The target is an IS200/IS605 family transposase from Bradymonas sediminis.

Target sequence: MSFTRLRYHIVFATKYRARWISPAVEEVLYPVLGKVINDIGGQSIRINGVEDHVHLVCALPPSLCIDDSIRAMKSQSTCAIRRHFEHLSFFKWQRGFGCFTLNPVDMRGILAYVENQKQHHRRRDELQAMWERVEAR

Starting nanobody, numbered sequentially: QVQLVQSGGGLVQAGGSLRLSCAASVRLSRVLEIGWYRQAPGKQRELVADIRFGIFINYADSGKGRFTISRDNAKNTVYLQMNRLKPEDTAVYYCHAPSISHGLEKAWGQGTQVTVSS

Here is the predicted structure of the unmutated complex.
């Protein structure tokens, strides 16, 4: 039996950066993501996000590659969202992800960063959303 | 403390090009968000372009199609290529990293003047 401490900060977004992740959707999405992480042999440490993407802090097992781990997270959460929300039967994640290894000494900083995502993105999303609405016309 | 050192900028005629550079004192793989902002006289500082979480590249409408943000991880440098410059692009341009070292550290570059003459 090997000992590993493989911790990651993972980010992935909805298709088209669509703002589908309302508070009601979060109540289903975040527990599902946590369960998937645990079921594949990882450890869910923190999950937060905003309307168009999620931030995950977790440990993952050495037996699965990052792609397979994130694919399981995306696939199972997609099924859960489509099942629970009729108006999101087309819910889909964008292809791709950001994944950052974590040094043990950085854990306090990254957890604080993840906890502040709604405040951090609210200021930026207000400007970005106005700009994107103008561009879409 | 993380430092962002800018280079490039200057005076150029309308229709010309400039390339701005921003060298970081840390590995860019540790920088979650980094981009370019600008401030024209009497106006608020505004986003020009950024790269977030390794997967999101965003451009403000004013430079979309003319400006390109890129990064060179080997040199720890982020670039803004500005083509077909207009007098309206005249501003002080700033490199900014609002999230370094997992979100607790922030940095601004020193700023560089870009002046586009008619």
């Amino acid at each position: 039996m090997s000992f590993t401490r493989l911790r990651y900060h993972i980010v992935f977004a909805t298709k088209y950066r669509a703002r589908w992740i309302s508070p009601a959707v979060e109540e289903v999405l975040y527990p599902v993501l946590g369960k998937v992480i645990n079921d594949i042999g990882g450890q869910s440490i923190r999950i937060n996000g905003v309307e168009d993407h999620v931030h995950l802090v977790c440990a993952l097992p050495p037996s699965l590659c990052i792609d397979d781990s994130i694919r399981a997270m995306k696939s199972q959460s997609t099924c859960a969202i489509r099942r629970h929300f009729e108006h999101l039967s087309f819910f889909k994640w964008q292809r791709g992800f950001g994944c950052f290894t974590l040094n043990p000494v950085d854990m306090r900083g990254i957890l604080a960063y993840v906890e502040n995502q709604k405040q951090h993105h609210r200021r930026r999303d207000e400007l970005q959303a106005m700009w994107e609405r103008v561009e879409a016309r | 403390q993380v430092q962002l050192v800018q280079s490039g900028g200057g005076l150029v005629q309308a229709g010309g090009s400039l390339r701005l550079s921003c060298a970081a004192s840390v590995r860019l793989s540790r920088v979650l968000e980094i981009g370019w902002y600008r401030q024209a006289p009497g106006k608020q500082r505004e986003l020009v372009a950024d790269i977030r979480f390794g997967i999101f590249i965003n451009y403000a409408d004013s430079g979309k199609g003319r400006f390109t943000i890129s990064r060179d991880n080997a040199k720890n440098t982020v670039y803004l290529q500005m083509n077909r410059l207009k007098p309206e692009d005249t501003a002080v341009y700033y490199c900014h990293a609002p999230s370094i070292s997992h979100g607790l550290e922030k940095a601004w570059g020193q700023g560089t003047q870009v002046t586009v003459s008619s």

All structures and outcomes described here are computed predictions, not experimental measurements.

The first mutant has leucine in place of the binder's Glu33 (CDR1) and isoleucine in place of Phe53 (CDR2). It comes out behind in the prediction. Neither it nor the starting design is placed reliably on the target, so contacts cannot explain the difference. The starting design remains the parent.

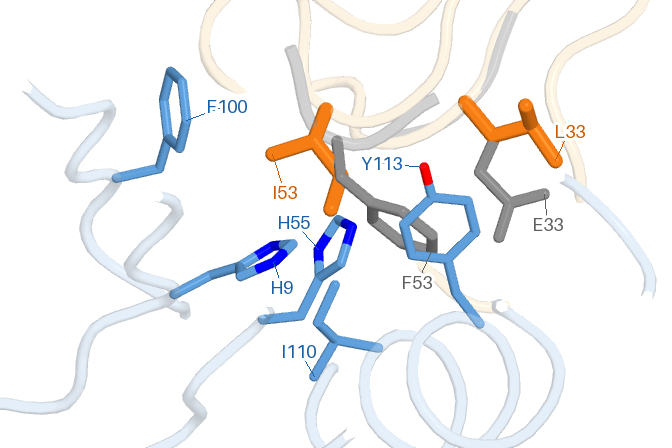
Leu33 and Ile53 near target His9, Phe100 and Tyr113, with the old binder laid onto the new pose (old side chains gray, new ones orange, target residues blue). Dashes in these pictures mark polar contacts in a single prediction; a bond that most other predictions lack is treated as absent in the text.

Aspartate in place of Asn58 (CDR2), with glycine in place of Leu104 (CDR3), is expected to help. The binder now adopts a credible pose, with Asp58 forming a salt bridge to Arg17 in a target loop and Gly104 making no lasting contact. The charge pair is a plausible cause, though the two substitutions are not tested apart. This mutant becomes the parent.

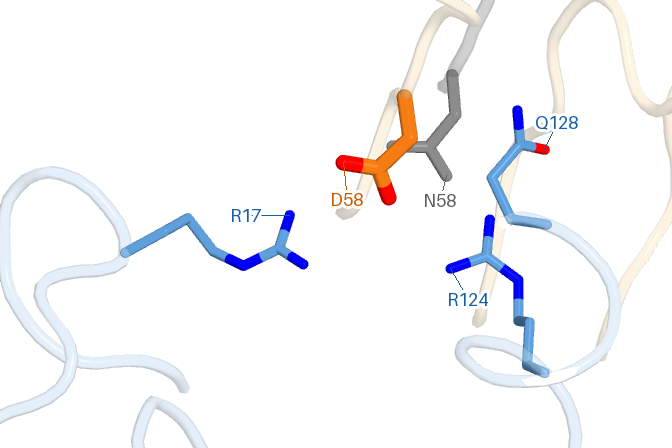
Aspartate in place of Asn58, with target Arg17, Arg124 and Gln128.

With methionine in place of Phe56 (CDR2), the predicted effect is positive. The phenylalanine lay against target Val11, Ala13, Arg17 and His53, and methionine keeps all but Val11. Binder Ile55 also reaches target Phe12, while binder Glu33 loses a hydrogen bond to target His120. A flexible, nonpolar chain may fit this spot more easily than a rigid ring. Met56 is carried forward.

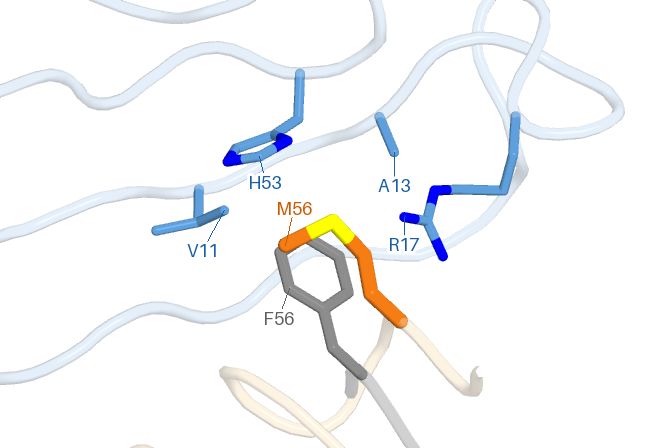
Methionine in place of Phe56, with target Val11, Ala13, Arg17 and His53.

Aspartate in place of Met56 comes out far behind in the prediction. Where methionine rested against target Ala13, Arg17 and His53, the mutant has no dependable pose at all. Despite the nearby arginine, this position seems to need nonpolar packing, which a short, charged side chain cannot supply. Met56 stays.

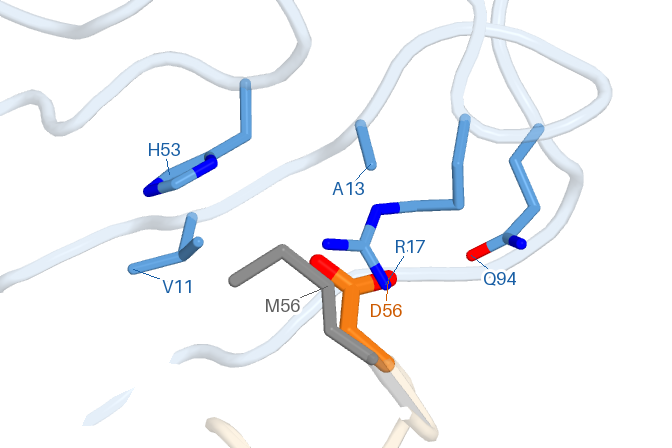
Aspartate in place of Met56, laid onto the parent's pose, with target Val11, Ala13, Arg17 and His53.

Histidine in place of the binder's Phe53, together with valine in place of His102 (CDR3), is expected to hurt badly. Phe53 sat against target His9, Val11, His55, Phe100 and Tyr113; histidine loses His9 but hydrogen-bonds to Tyr113. His102 hydrogen-bonded to target His9 and nestled among Phe100, Leu102, Asp106 and Ile110, whereas valine only grazes Asp106 and Gly109. New hydrogen bonds to target His120 and His121 apparently do not compensate. Either substitution could be responsible, and neither is kept.

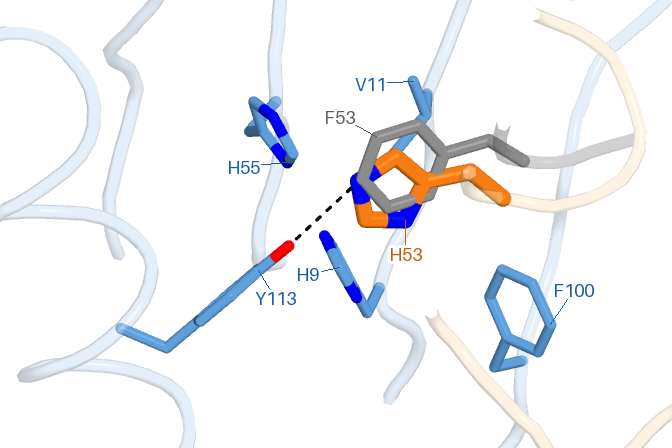
Histidine in place of Phe53, with target His9, Val11, His55, Phe100 and Tyr113.

Isoleucine in place of the binder's Val31 (CDR1) leaves the prediction essentially unchanged. Neither side chain stays in contact with the target, so the extra carbon probably has nothing to fill. The parent keeps valine.

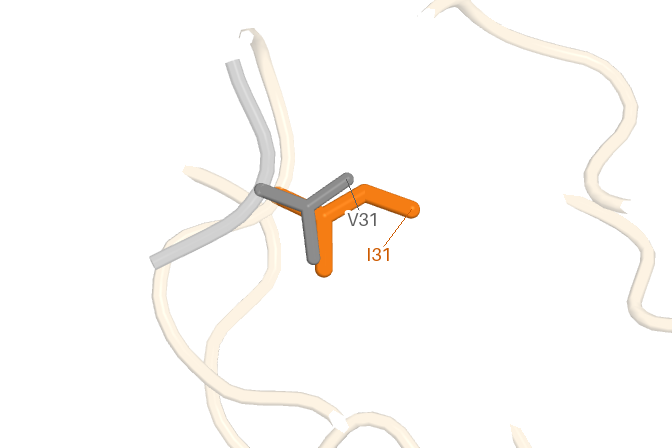
Isoleucine in place of Val31, with no target residue close enough to be drawn.

For serine in place of the binder's His102, the predicted effect is negative. The ring's packing and its hydrogen bond to target His9 give way to a main-chain hydrogen bond with target Ile110. The pose moves, bringing binder Leu32 against target His9 and drawing Ile55 off target Phe12. In this parent the histidine appears to provide support that serine cannot, and it is retained.

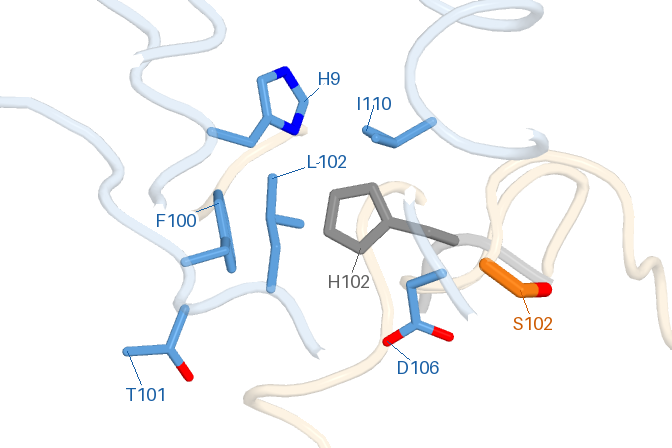
Serine in place of His102, with target His9, Phe100, Asp106 and Ile110.

A mutant with methionine in place of the binder's Phe53 and tyrosine in place of Ile55 (CDR2) falls far behind in the prediction. Tyrosine keeps isoleucine's contacts with target Val11, Phe12 and Phe97, adds Gly96 and Gly98, and hydrogen-bonds to the backbone of Ala13 and Gly96. Methionine, however, loses target His55 and Tyr113, and the binder shifts. Losing the ring at 53 may outweigh the gains at 55, though their effects cannot be separated. The parent stands.

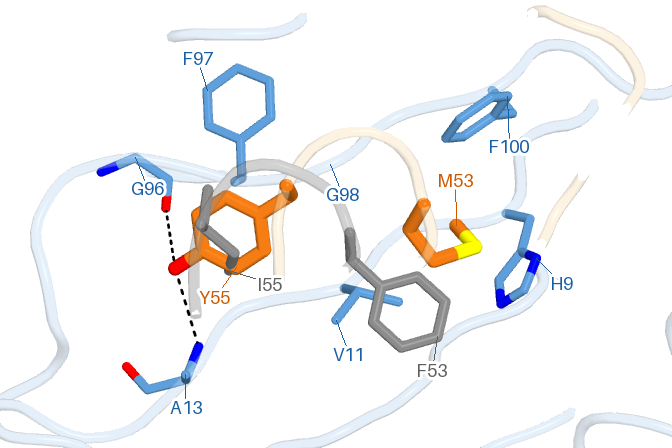
Tyrosine in place of Ile55 and methionine in place of Phe53, with target His9, Val11, Ala13, Phe97 and Phe100.

Alanine in place of the binder's Ser29 (CDR1) makes no real difference to the prediction. The pose shifts, but both residues merely brush target Phe100, suggesting that the hydroxyl contributes little. Ser29 stays.

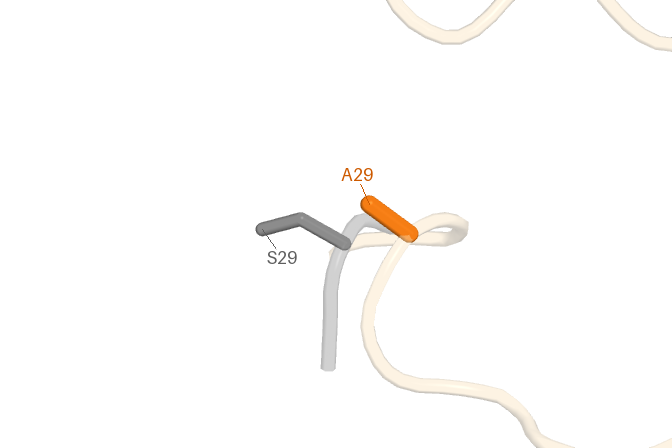
Alanine in place of Ser29, with no target residue near enough to be shown.

Isoleucine in place of the binder's Pro98 (CDR3) comes out ahead in the prediction. Proline had no persistent contact, and isoleucine only skims target Tyr113 and His120, but the binder settles differently. Its Arg30 gains a salt bridge to target Asp106, Leu32 meets target Tyr113, and Ile100 meets target Phe100. Contacts with target Phe12 and Ala13 are lost, as is the hydrogen bond from binder His102 to target His9. The benefit may be indirect, with the loop rearranging once proline no longer restrains its backbone. This is the new parent.

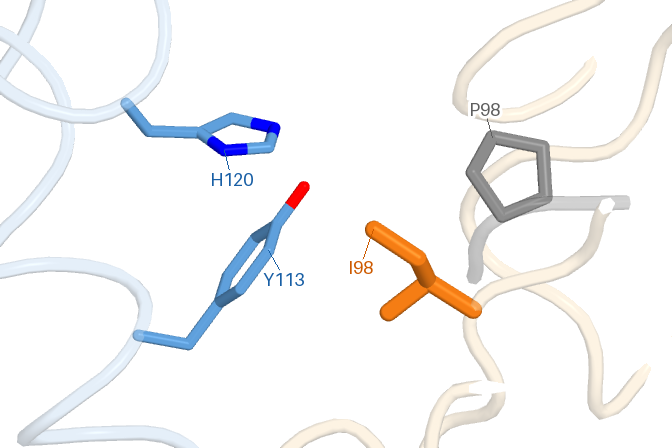
Isoleucine in place of Pro98, with target Tyr113 and His120.

Combining arginine in place of the binder's Leu32 (CDR1), alanine in place of Ile55 and isoleucine in place of Met56 has a strongly negative predicted effect. Leu32 lay against target Phe100 and Tyr113, Ile55 against Val11 and Phe97, and Met56 against Arg17 and His53. The mutant has no trustworthy pose. A charge among aromatic rings, a shortened side chain or a branched one could each spoil the fit. None is adopted.

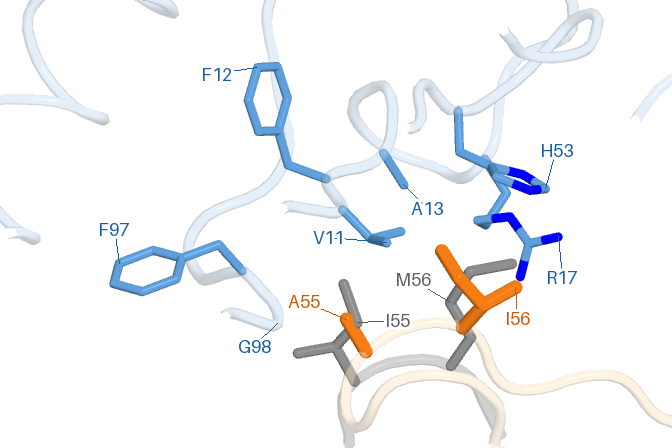
Isoleucine in place of Met56 and alanine in place of Ile55, with target Val11, Ala13, Arg17, His53 and Phe97.

Serine in place of the binder's Phe53 is expected to hurt. Of the ring's contacts with target Val11, His55, Phe100 and Tyr113, only Val11 survives. Binder Leu32 and Ile100 also come away from target Phe100. Made alone, this substitution suggests that the large ring both fills the patch and steadies neighboring contacts. Phe53 is retained.

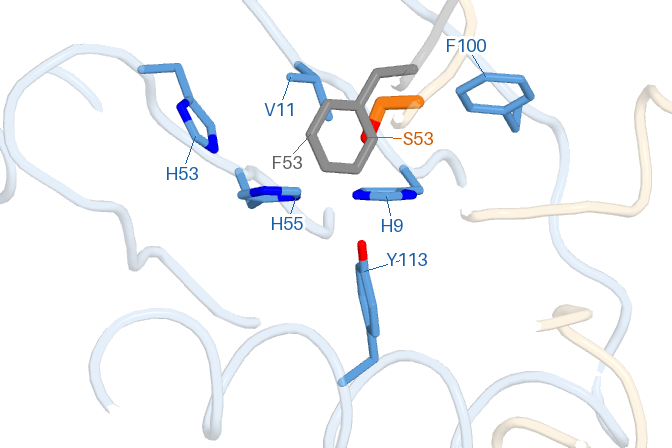
Serine in place of Phe53, with target Val11, His55, Phe100 and Tyr113.

Isoleucine in place of Val31, now on the Ile98 parent, comes out level in the prediction. Either binder residue has only glancing contact with target Phe100, as befits a position at the rim of the interface. The parent is unchanged.

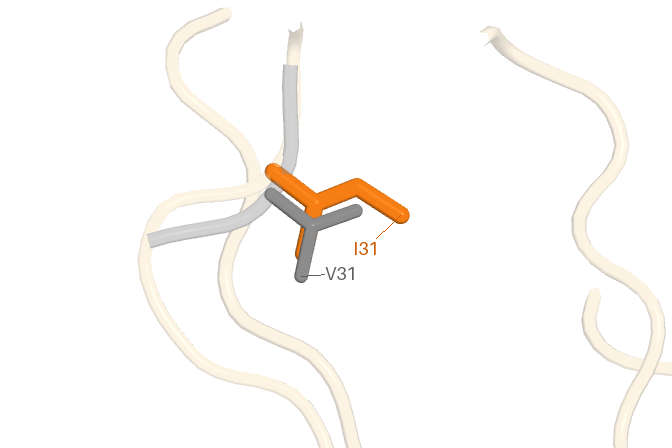
Isoleucine in place of Val31, with no target residue within drawing range.

Methionine in place of the binder's Phe53, arginine in place of Ile55 and glutamine in place of Met56 together put the mutant far behind in the prediction. Met53 retains only target Phe100, while Arg55 and Gln56 hold no stable contacts. The pose moves, and binder Asp50 loses its salt bridge to target Arg124. Polar side chains probably suit the surface around target Val11 and Phe97 poorly, but the blame cannot be divided. The parent remains.

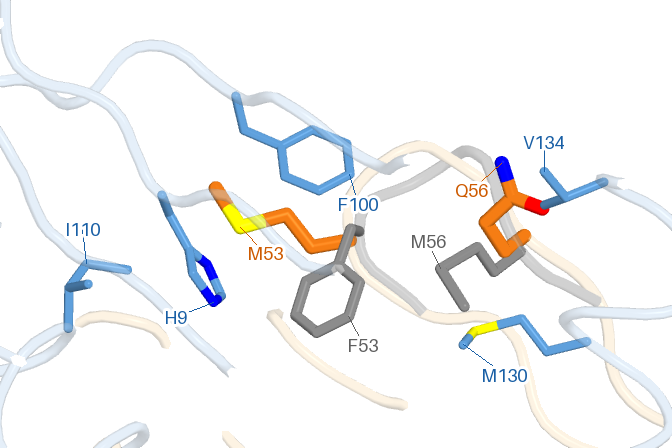
Methionine in place of Phe53 and glutamine in place of Met56, with target His9, Phe100 and Ile110 and the old binder laid onto the new pose.

Tryptophan in place of the binder's Phe53, paired with threonine in place of Ile55, is expected to hurt substantially. Tryptophan keeps most of the phenylalanine's contacts, adds target His53 and hydrogen-bonds to Tyr113. Threonine gives up isoleucine's packing against target Val11 and Phe97, only brushing Phe97 and Gly98, and binder Ile100 leaves target Phe100. The smaller, polar residue at 55 may be the cost, or the bulkier ring may disturb the fit. Both are discarded.

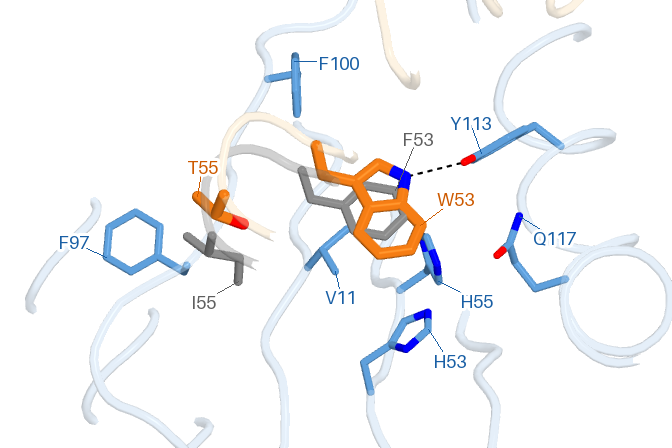
Tryptophan in place of Phe53 and threonine in place of Ile55, with target Val11, His53, Phe97, Phe100 and Tyr113.

With isoleucine in place of the binder's Val31, phenylalanine in place of Ile55 and serine in place of His102, the predicted effect is positive. Phe55 extends beyond target Val11 and Phe97 to Phe12, Ala13 and Gly98, and binder Leu32 gains target Ile110. Ile31 still only grazes the target, and Ser102 makes no lasting contact. Serine was unfavorable earlier, but in this parent His102 offered only a backbone hydrogen bond to target Asp106, so there may be less to lose. Broader packing at 55 is a plausible source of the gain, though it is never tested alone. All three substitutions are carried forward.

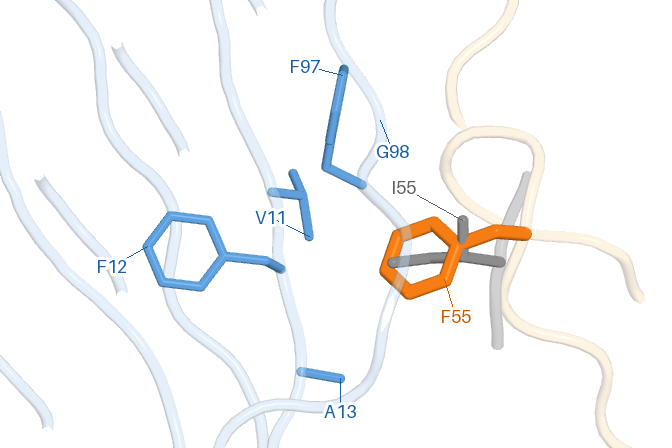
Phenylalanine in place of Ile55, with target Val11, Phe12, Ala13, Phe97 and Gly98.

Aspartate in place of the binder's Glu33 comes out far behind in the prediction. Glutamate hydrogen-bonded to target Tyr113, whereas aspartate, with the same charge but one carbon fewer, finds no steady partner. Despite some new packing elsewhere, binder Arg30, Leu32 and Ile98 lose contacts with target Thr101, Ile110 and Tyr113, respectively. Reach seems to matter here, and Glu33 stays.

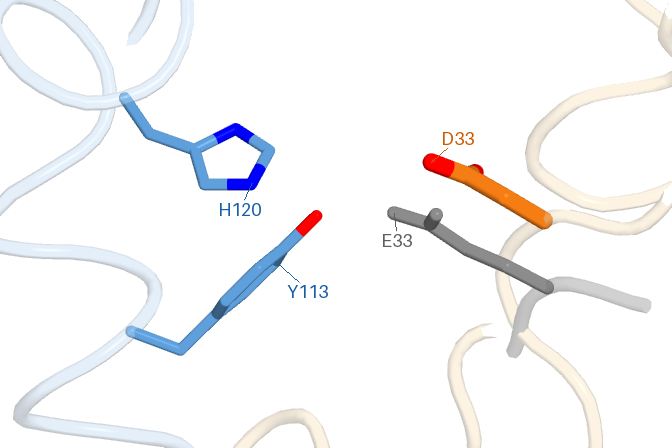
Aspartate in place of Glu33, with target Tyr113 and His120.

The best design carries Ile31, Phe55, Met56, Asp58, Ile98, Ser102 and Gly104. It comes out far ahead of the starting nanobody in the prediction, with a confidently modelled interface.

Final sequence: QVQLVQSGGGLVQAGGSLRLSCAASVRLSRILEIGWYRQAPGKQRELVADIRFGFMIDYADSGKGRFTISRDNAKNTVYLQMNRLKPEDTAVYYCHAISISSGGEKAWGQGTQVTVSS

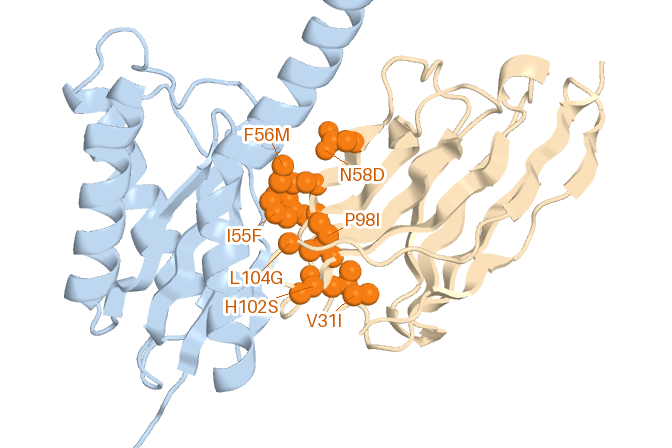
The whole final complex, with the target pale blue, the binder pale orange and side chains that differ from the start as orange spheres.

The predictions favor a binder that covers the target's strands with large, nonpolar CDR2 side chains. That means phenylalanine at 53 against target His9, Val11, His55, Phe100 and Tyr113; phenylalanine at 55 over Val11, Phe12, Ala13, Phe97 and Gly98; and flexible methionine at 56 beside Arg17 and His53. Binder Leu32, Ile98 and Ile100 extend this packing around target Phe100, Ile110 and Tyr113.

Polar contacts complete the modelled interface: binder Asp58 pairs with target Arg17, Arg30 pairs with target Asp106, and Glu33 is long enough to reach target Tyr113. Binder positions 29 and 31 tolerate the conservative substitutions tried, while the value of histidine at 102 appears to depend on the pose. The predictions argue against shrinking Phe53, shortening Glu33 or putting aspartate at 56. Less certainly, since those substitutions came in combinations, they also disfavor small or charged residues at 55 and a positive charge at 32.